The binder covers a largely helical surface of the Rap1a immunity protein domain-containing protein, where small glycines sit among aromatic, aliphatic and charged side chains. All structures and binding outcomes here are computed predictions, not laboratory measurements.

The target sequence: MKRPAVLRFVLPLLALFSSTTAHADPAFMTGNKLFEYCQTNRLFVVGYMMGVVDKGLYDSSAADYGLTREPDSRELKVIGTFVRTNRCVPDGATSGQMVDVICKWLNEHPADRHKYGPTLINNAFAEVWPCE

The starting design, an 85-residue helical minibinder: MLSKLTLREILKIFKNFKNDFQHFKRLKSVFKNEKLEEYLTKSLKELEKLFKKYLPDDPLGFYMIGYMHYFVYQYQKFRRFRKKS

Predicted complex (target, then binder):
């Protein structure tokens, strides 16, 4: 499946971005950029999303294990509260389904696309898969 | 060309967090380290350079960026909470 017209128009936009501070702000990977990849290279959204999800799960598991070892630790209880997410992705959900949820959410919320990528992914999943 | 030292350093950070389940004390240390945001921002800067130059079409590069972005996101939220308490 070829998209030559999209590729031709994308190249001038990338040249414009070469004049910005690409490394200074997580804003480089915003909802606008993720939404662009939703339309052009969905595997990039899969990769980015899996990194976000894996980090969240890893931190939650480490905090939970830490509390089994130090159940009276106020510090670990506080840390656990901050690493726990309000998104409960079903065990049977595929990466493709998860990306569909993200890309649909981005399509429906254009006003939020300037926001930080992990924030938007978290919002999309929490909306469709709240933990309670 | 990837800098072997820069890639090795990023992979070391990544490996340490994937092993935190066995080492929950490192998780406590991570959230106490006031210089961690500076270190993570520097690491993201290096990752973006490598990504732009060598891995523009590789989902694994995007995976690393997503992982590190979420880490910065969670760290910033934790700092904001600590300021209020």
């Amino acid at each position: 499946m070829k998209r030559p017209a999209v590729l031709r128009f994308v190249l001038p936009l990338l040249a414009l971005f070469s004049s910005t501070t690409a490394h200074a702000d997580p804003a480089f990977m915003t909802g606008n950029k993720l939404f662009e990849y939703c339309q052009t290279n969905r595997l990039f959204v899969v990769g980015y999303m899996m990194g976000v999800v894996d980090k969240g799960l890893y931190d939650s598991s480490a905090a939970d294990y830490g509390l089994t070892r130090e159940p009276d630790s106020r510090e670990l209880k506080v840390i656990g509260t901050f690493v726990r997410t309000n998104r409960c992705v079903p065990d049977g959900a595929t990466s493709g389904q998860m990306v569909d949820v993200i890309c649909k959410w981005l399509n429906e919320h254009p006003a939020d696309r300037h926001k930080y990528g992990p924030t938007l992914i978290n919002n999309a999943f929490a909306e469709v898969w709240p933990c309670e | 060309m990837l800098s072997k030292l820069t890639l090795r350093e990023i992979l070391k950070i990544f490996k340490n967090f994937k092993n935190d389940f066995q080492h929950f004390k490192r998780l406590k240390s991570v959230f106490k380290n006031e210089k961690l945001e500076e270190y993570l921002t520097k690491s993201l800067k290096e990752l973006e350079k490598l990504f732009k130059k060598y891995l523009p079409d590789d989902p694994l590069g995007f995976y690393m960026i997503g992982y590190m972005h979420y880490f910065v996101y969670q760290y910033q939220k934790f700092r904001r909470f600590r300021k209020k308490s």

Each variant is made from the best design so far and compared with it. Substitutions are always in the binder.

## Variant 1: position 70

The substitution is Y to L at position 70, in helix 4, where the tyrosine rests against target V52, K55 and G56. The predicted interaction with the target suffers. No reliable pose emerges, but leucine may be too short to cover the same surface. Y70 stays.

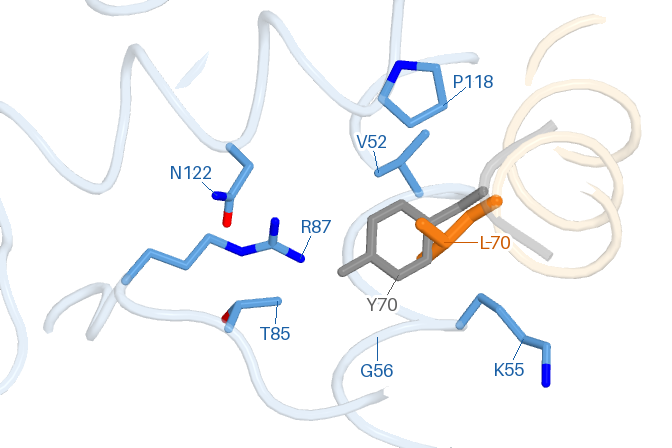
Y to L at position 70 near target V52, K55 and G56, with the old side chain gray, the new one orange and target residues blue. Only one of the repeated predictions is pictured each time, with dashes for its possible hydrogen bonds; only those that persist from model to model count as bonds in the text.

## Variant 2: positions 32 and 62

This variant combines K to R at position 32 (helix 2) with F to K at position 62 (helix 4). K32 forms a salt bridge with target E75, while F62 nestles among target M29, Y37, F44, G47 and Y48. The variant is predicted to bind far worse and is dropped. Its placement is uncertain. Putting a charge in a hydrophobic patch is the likelier problem, though neither substitution is tested alone.

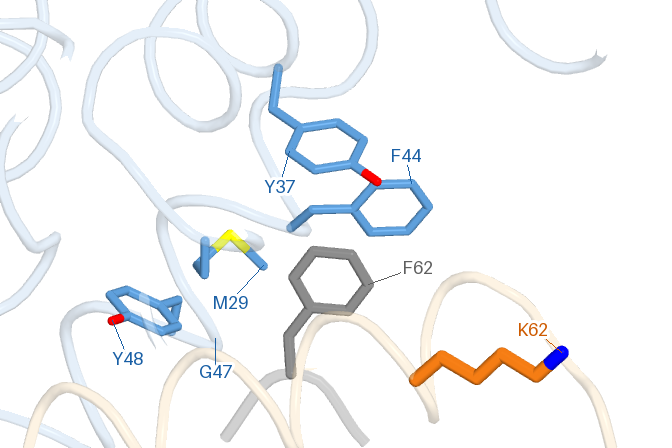
F to K at position 62, overlaid on the earlier pose, with target M29, Y37, F44 and Y48.

## Variant 3: positions 62 and 66

Helix 4 receives F to A at position 62 and G to V at position 66. F62 occupies the patch around target F44, and binder G66 only grazes target Y48, G51 and V52. Here's the takeaway: predicted binding deteriorates sharply, so neither is kept. The model finds no convincing pose. Alanine may leave a gap, valine may crowd the target helix, or both.

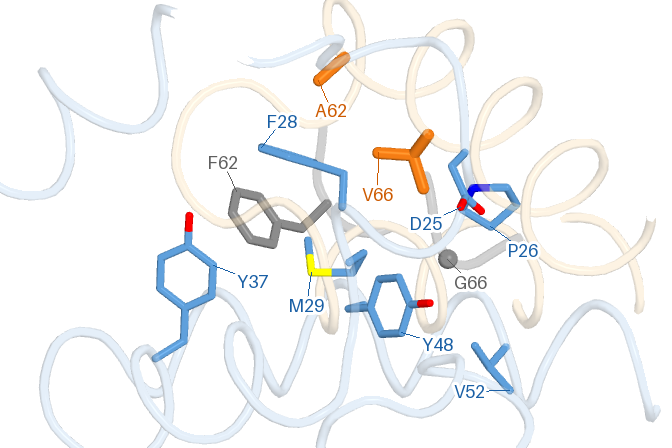
F to A at position 62 and G to V at position 66, overlaid on the earlier pose, with target M29, Y37, Y48 and V52.

## Variant 4: positions 21 and 73

Here F to A at position 21 (helix 1) accompanies Y to E at position 73 (helix 4). F21 touches target Y65, and Y73 touches target P118 and T119. The modelled interaction is essentially unaffected, and the starting design stays.

In a shifted pose, A21 makes no lasting contact. E73 keeps the tyrosine's partners, adds target Y116 and hydrogen-bonds to T119, including its backbone. A loss at one site may cancel a gain at the other.

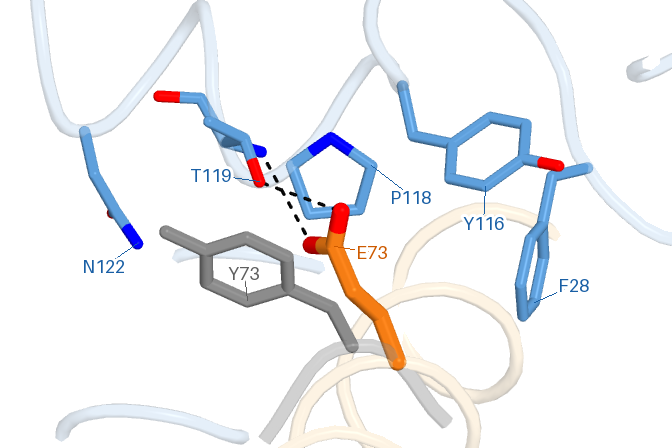
Y to E at position 73, with target Y116, P118 and T119.

## Variant 5: positions 28 and 66

K to R at position 28 (helix 2) comes with G to V at position 66. K28 forms a salt bridge with target E70 and touches E75 and L76, while binder G66 skims the helix around target G51. The variant is expected to bind far worse and is discarded. It has no dependable pose. Since arginine preserves the charge, suspicion falls on the bulk of valine, shared with variant 3 but not isolated.

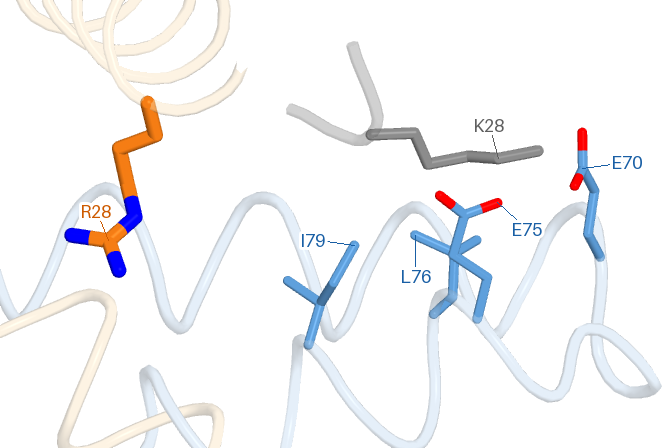
K to R at position 28, overlaid on the earlier pose, with target E70, E75 and L76.

## Variant 6: position 63

The substitution is Y to S at position 63. This helix 4 tyrosine lies across target G47, M50, G51 and D54, hydrogen-bonding to D54. The takeaway is that computed binding deteriorates greatly, so Y63 stays. The new contacts are uncertain. Glycines leave a flat stretch of helix that suits a ring, and serine probably can neither cover it nor reach D54.

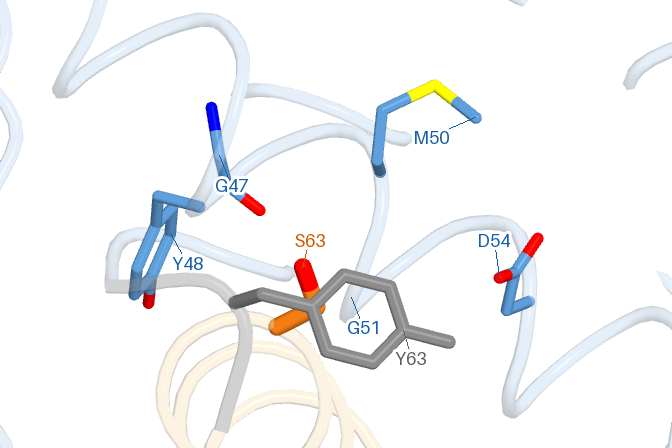
Y to S at position 63, overlaid on the earlier pose, with target G47, M50, G51 and D54.

## Variant 7: position 63

Y to E at position 63 replaces the same ring and its hydrogen bond to target D54. The predicted interaction suffers badly, and the substitution is dropped. Again there is no trustworthy pose. Glutamate lacks an aromatic face, and its charge may also repel D54.

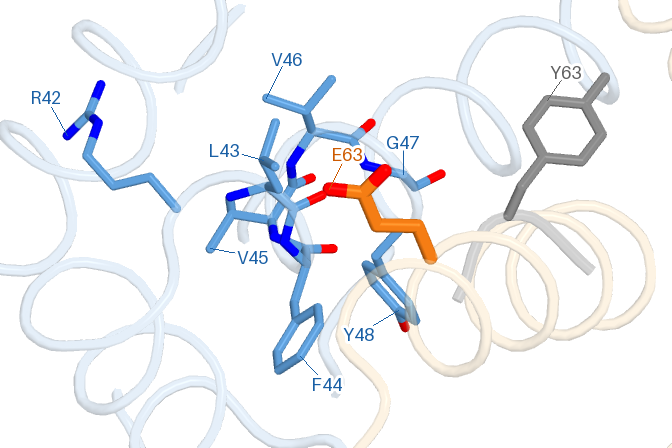
Y to E at position 63, overlaid on the earlier pose, with target L43, F44, G47 and Y48.

## Variant 8: position 67

One helical turn along, Y to V at position 67 replaces a ring that touches target G51, D54 and K55. The variant is predicted to bind worse, so Y67 stays. The model cannot place it reliably. Short, branched valine may fail to reach these residues, and it is also less comfortable in a helix.

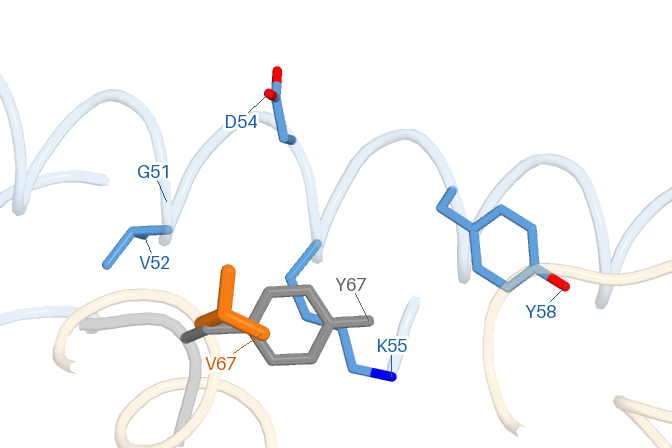
Y to V at position 67, with target G51, D54 and K55.

## Variant 9: position 73

Y to E at position 73 now appears alone, replacing the ring against target P118 and T119. Here's the takeaway: predicted binding improves, making this the best design so far.

E73 again touches target Y116, P118 and T119 and hydrogen-bonds to T119, suggesting that this spot suits a hydrogen-bond acceptor. The pose also shifts. Binder Y70 hydrogen-bonds to the backbone of target V83, binder V72 meets target F28, and binder F62 trades target M29, Y37 and Y48 for L43. Comparison with variant 4 implies that removing F21 offsets the benefit.

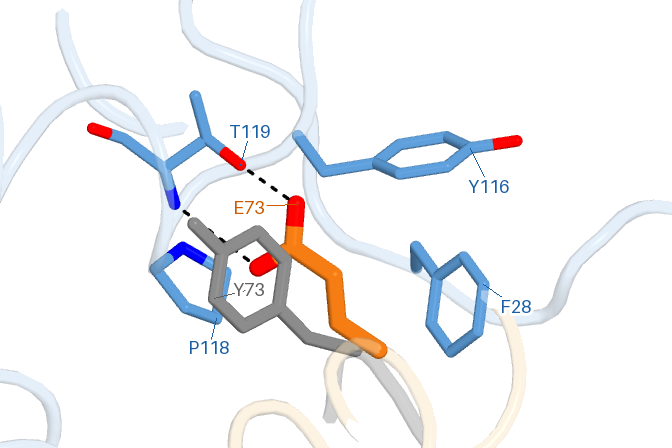
Y to E at position 73, with the old binder overlaid on the new pose beside target Y116, P118 and T119.

## Variant 10: positions 65 and 67

Helix 4 takes I to L at position 65 and Y to W at position 67. I65 touches target Y48, and Y67 now touches target G51 and K55. The modelled interaction benefits, and both substitutions are carried forward.

L65 reaches target F44 as well as Y48, while W67 keeps the tyrosine's partners. Binder V72 loses target F28, and binder E73 loses target P118. Leucine's extra contact or tryptophan's broader ring could explain the gain, but their effects cannot be separated.

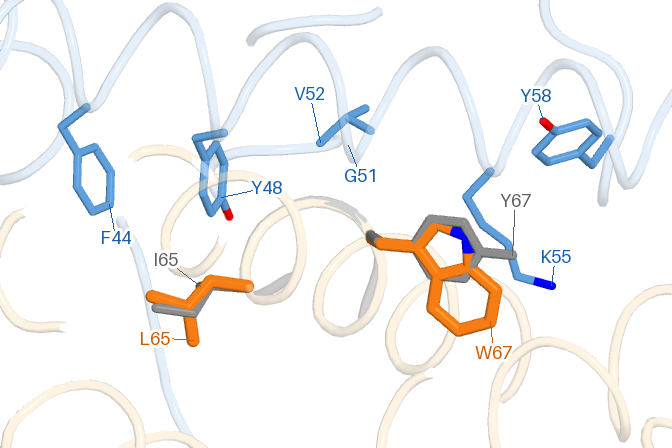
I to L at position 65 and Y to W at position 67, with target F44, Y48, G51 and K55.

## Variant 11: positions 63 and 81

Y to T at position 63 is paired with F to Y at position 81, late in helix 4. Y63 covers target M50 and G51 and hydrogen-bonds to D54, while F81 touches target V78 and F82. The variant is expected to bind far worse and is set aside.

Y81 keeps its partners, but T63 only hydrogen-bonds to the backbone of target G47, and binder L65 loses target F44 and Y48. As in variants 6 and 7, the missing ring is the likely cause.

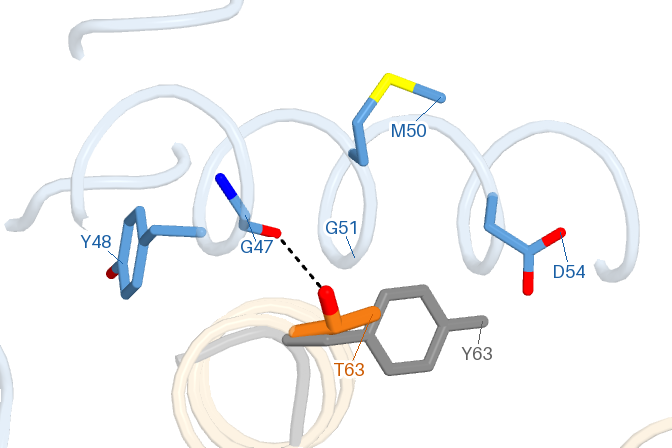
Y to T at position 63, with target G47, M50, G51 and D54.

## Variant 12: positions 69 and 78

The substitutions, both in helix 4, are H to D at position 69 and F to L at position 78. H69 touches target A27, M29 and P118 and hydrogen-bonds to Y48. F78 lies against target V78, I79 and F82. The takeaway is that computed binding deteriorates, and neither is kept.

In a different pose, D69 retains the Y48 bond and adds others to the backbone of target F28 and M29, while L78 touches only F82. Lost hydrophobic contact may outweigh the new bonds, though aspartate could carry its own cost.

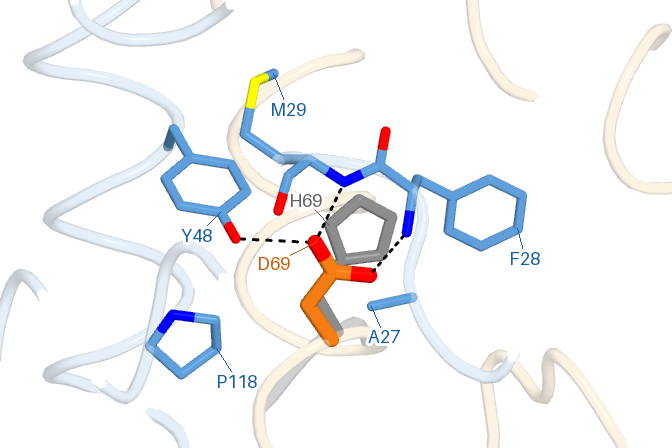
H to D at position 69, with target A27, F28, M29, Y48 and P118.

## Variant 13: positions 46 and 62

E to F at position 46 (helix 3) joins F to W at position 62. E46 has no consistent target contact, whereas F62 sits against target L43, F44 and G47. The predicted interaction suffers severely, and both are dropped. No clear pose emerges. Tryptophan may be too large for this site, although an effect of F46 cannot be excluded.

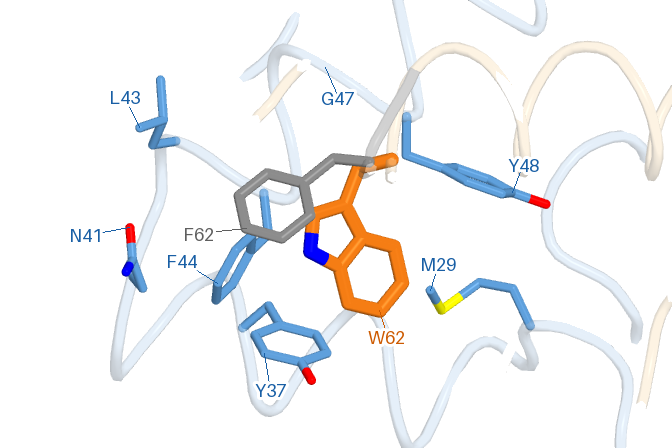
F to W at position 62, with target L43, F44, G47 and Y48.

## Variant 14: position 73

E to F at position 73 replaces the glutamate that touches target Y116 and hydrogen-bonds to T119. The variant is predicted to bind worse, so E73 stays. F73 touches both residues without hydrogen bonds, and binder Y70 loses its bond to target V83. Glutamate outperforms both tyrosine and phenylalanine here, plausibly because its carboxylate suits the polar groups around T119.

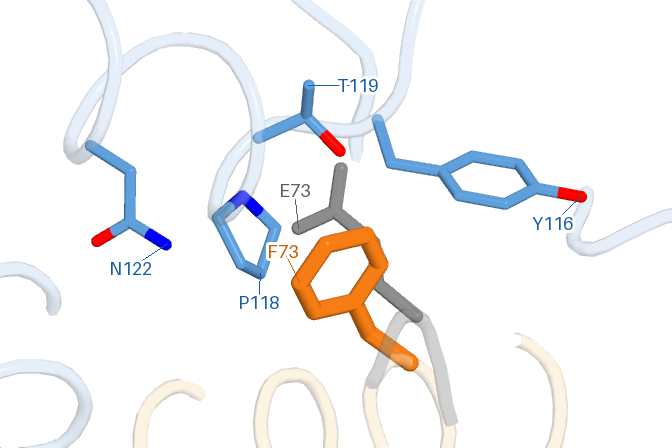
E to F at position 73, with target Y116, P118 and T119.

## Variant 15: position 39

Y to F at position 39 removes the hydroxyl from a helix 3 residue that just brushes target L11. Here's the takeaway: modelled binding deteriorates, and Y39 stays. F39 touches target L13, and binder F24 gains target E70, but binder L65 loses target F44 and binder H69 loses target P118. These scattered changes do not clearly explain the result.

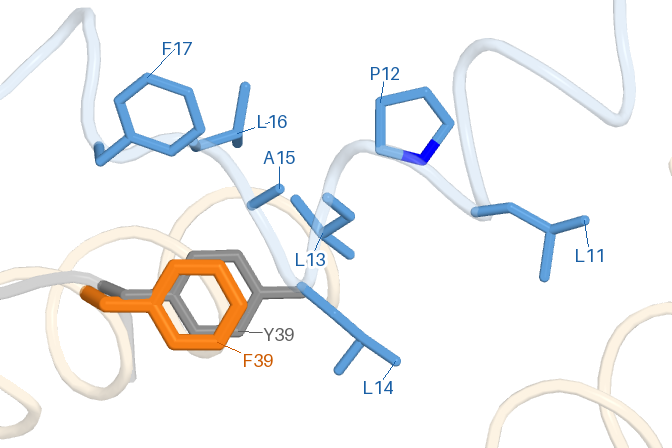
Y to F at position 39, with target L11, L13 and L14.

## Variant 16: positions 31 and 78

F to M at position 31 (helix 2) comes with F to L at position 78. F31 touches target I79 and V83, and F78 touches target V78, I79 and F82. The computed interaction suffers greatly, and neither is kept.

M31 reaches only I79 and L78 only F82, while other contacts rearrange. Removing both rings probably leaves this hydrophobic patch poorly covered, though each substitution's share is unknown.

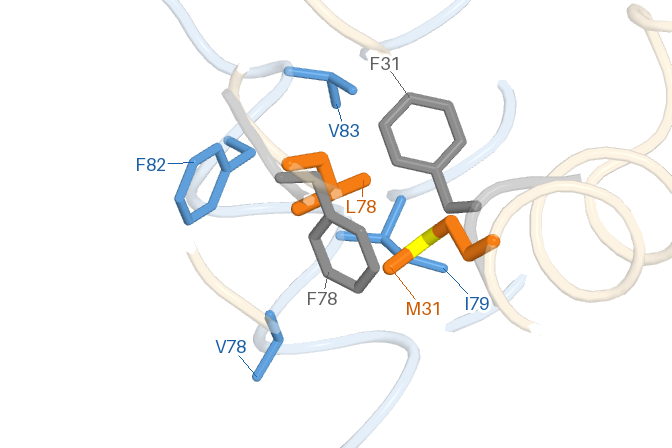
F to M at position 31 and F to L at position 78, with target V78, I79, F82 and V83.

## Variant 17: positions 32 and 81

This variant has K to Y at position 32 and F to Y at position 81. K32 now touches target E75 without a salt bridge, and F81 touches target V78 and F82. The variant is predicted to bind better, and both substitutions are kept.

Y32 reaches target I79 as well as E75, while Y81 retains only F82. Extra aromatic cover over I79 is a plausible reason, but the gain belongs to the pair.

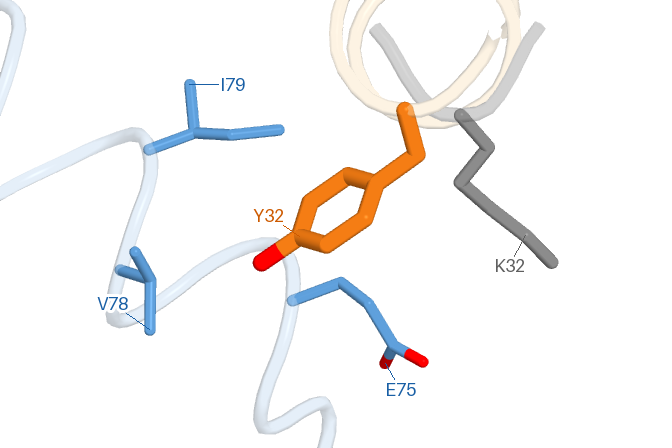
K to Y at position 32, with target E75, V78 and I79.

## The resulting design

Variant 17 is the best overall, carrying Y32, L65, W67, E73 and Y81. It is predicted to bind far better than the starting design, with a confidently modelled interface.

Its sequence: MLSKLTLREILKIFKNFKNDFQHFKRLKSVFYNEKLEEYLTKSLKELEKLFKKYLPDDPLGFYMLGWMHYFVEQYQKFRRYRKKS

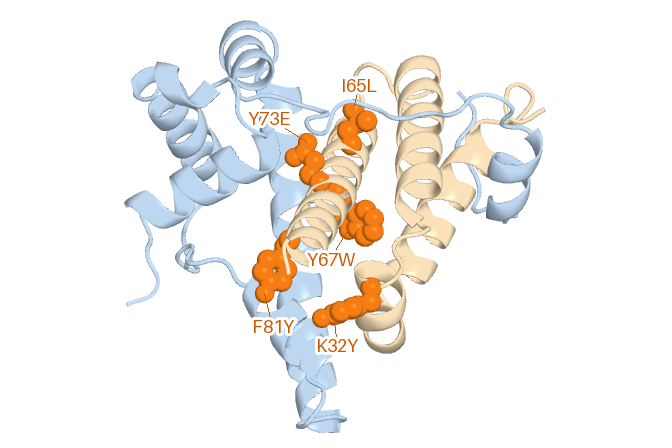
The final complex, with the target pale blue, the binder pale orange and side chains that differ from the start as orange spheres.

## What this target wants

The predictions favor aromatic side chains along binder helix 4, facing the target's glycine-rich helix. Y63 has the strongest support, covering target G51 and hydrogen-bonding to D54. Around it, they favor phenylalanine at 62, tyrosine at 70, leucine at 65 together with tryptophan at 67, and probably glycine at 66.

The target's hydrophobic patch around I79 and F82 also appears to prefer rings, supplied by binder F31, Y32, F78 and Y81, although that evidence comes from paired substitutions.

Polar residues complete the modelled interface: binder K28 pairs with target E70, and binder H69 hydrogen-bonds to target Y48. Position 73 favors glutamate over the rings tried, although in the final model it only touches target Y116, and binder K77 supplies the hydrogen bond to T119.

The predictions argue against replacing the rings at binder positions 63, 67 and 70 with smaller side chains, or removing the hydroxyl of Y39. More tentatively, they discourage charge or a change of size at 62, added bulk at 66, and loss of the rings at 21, 31 and 78.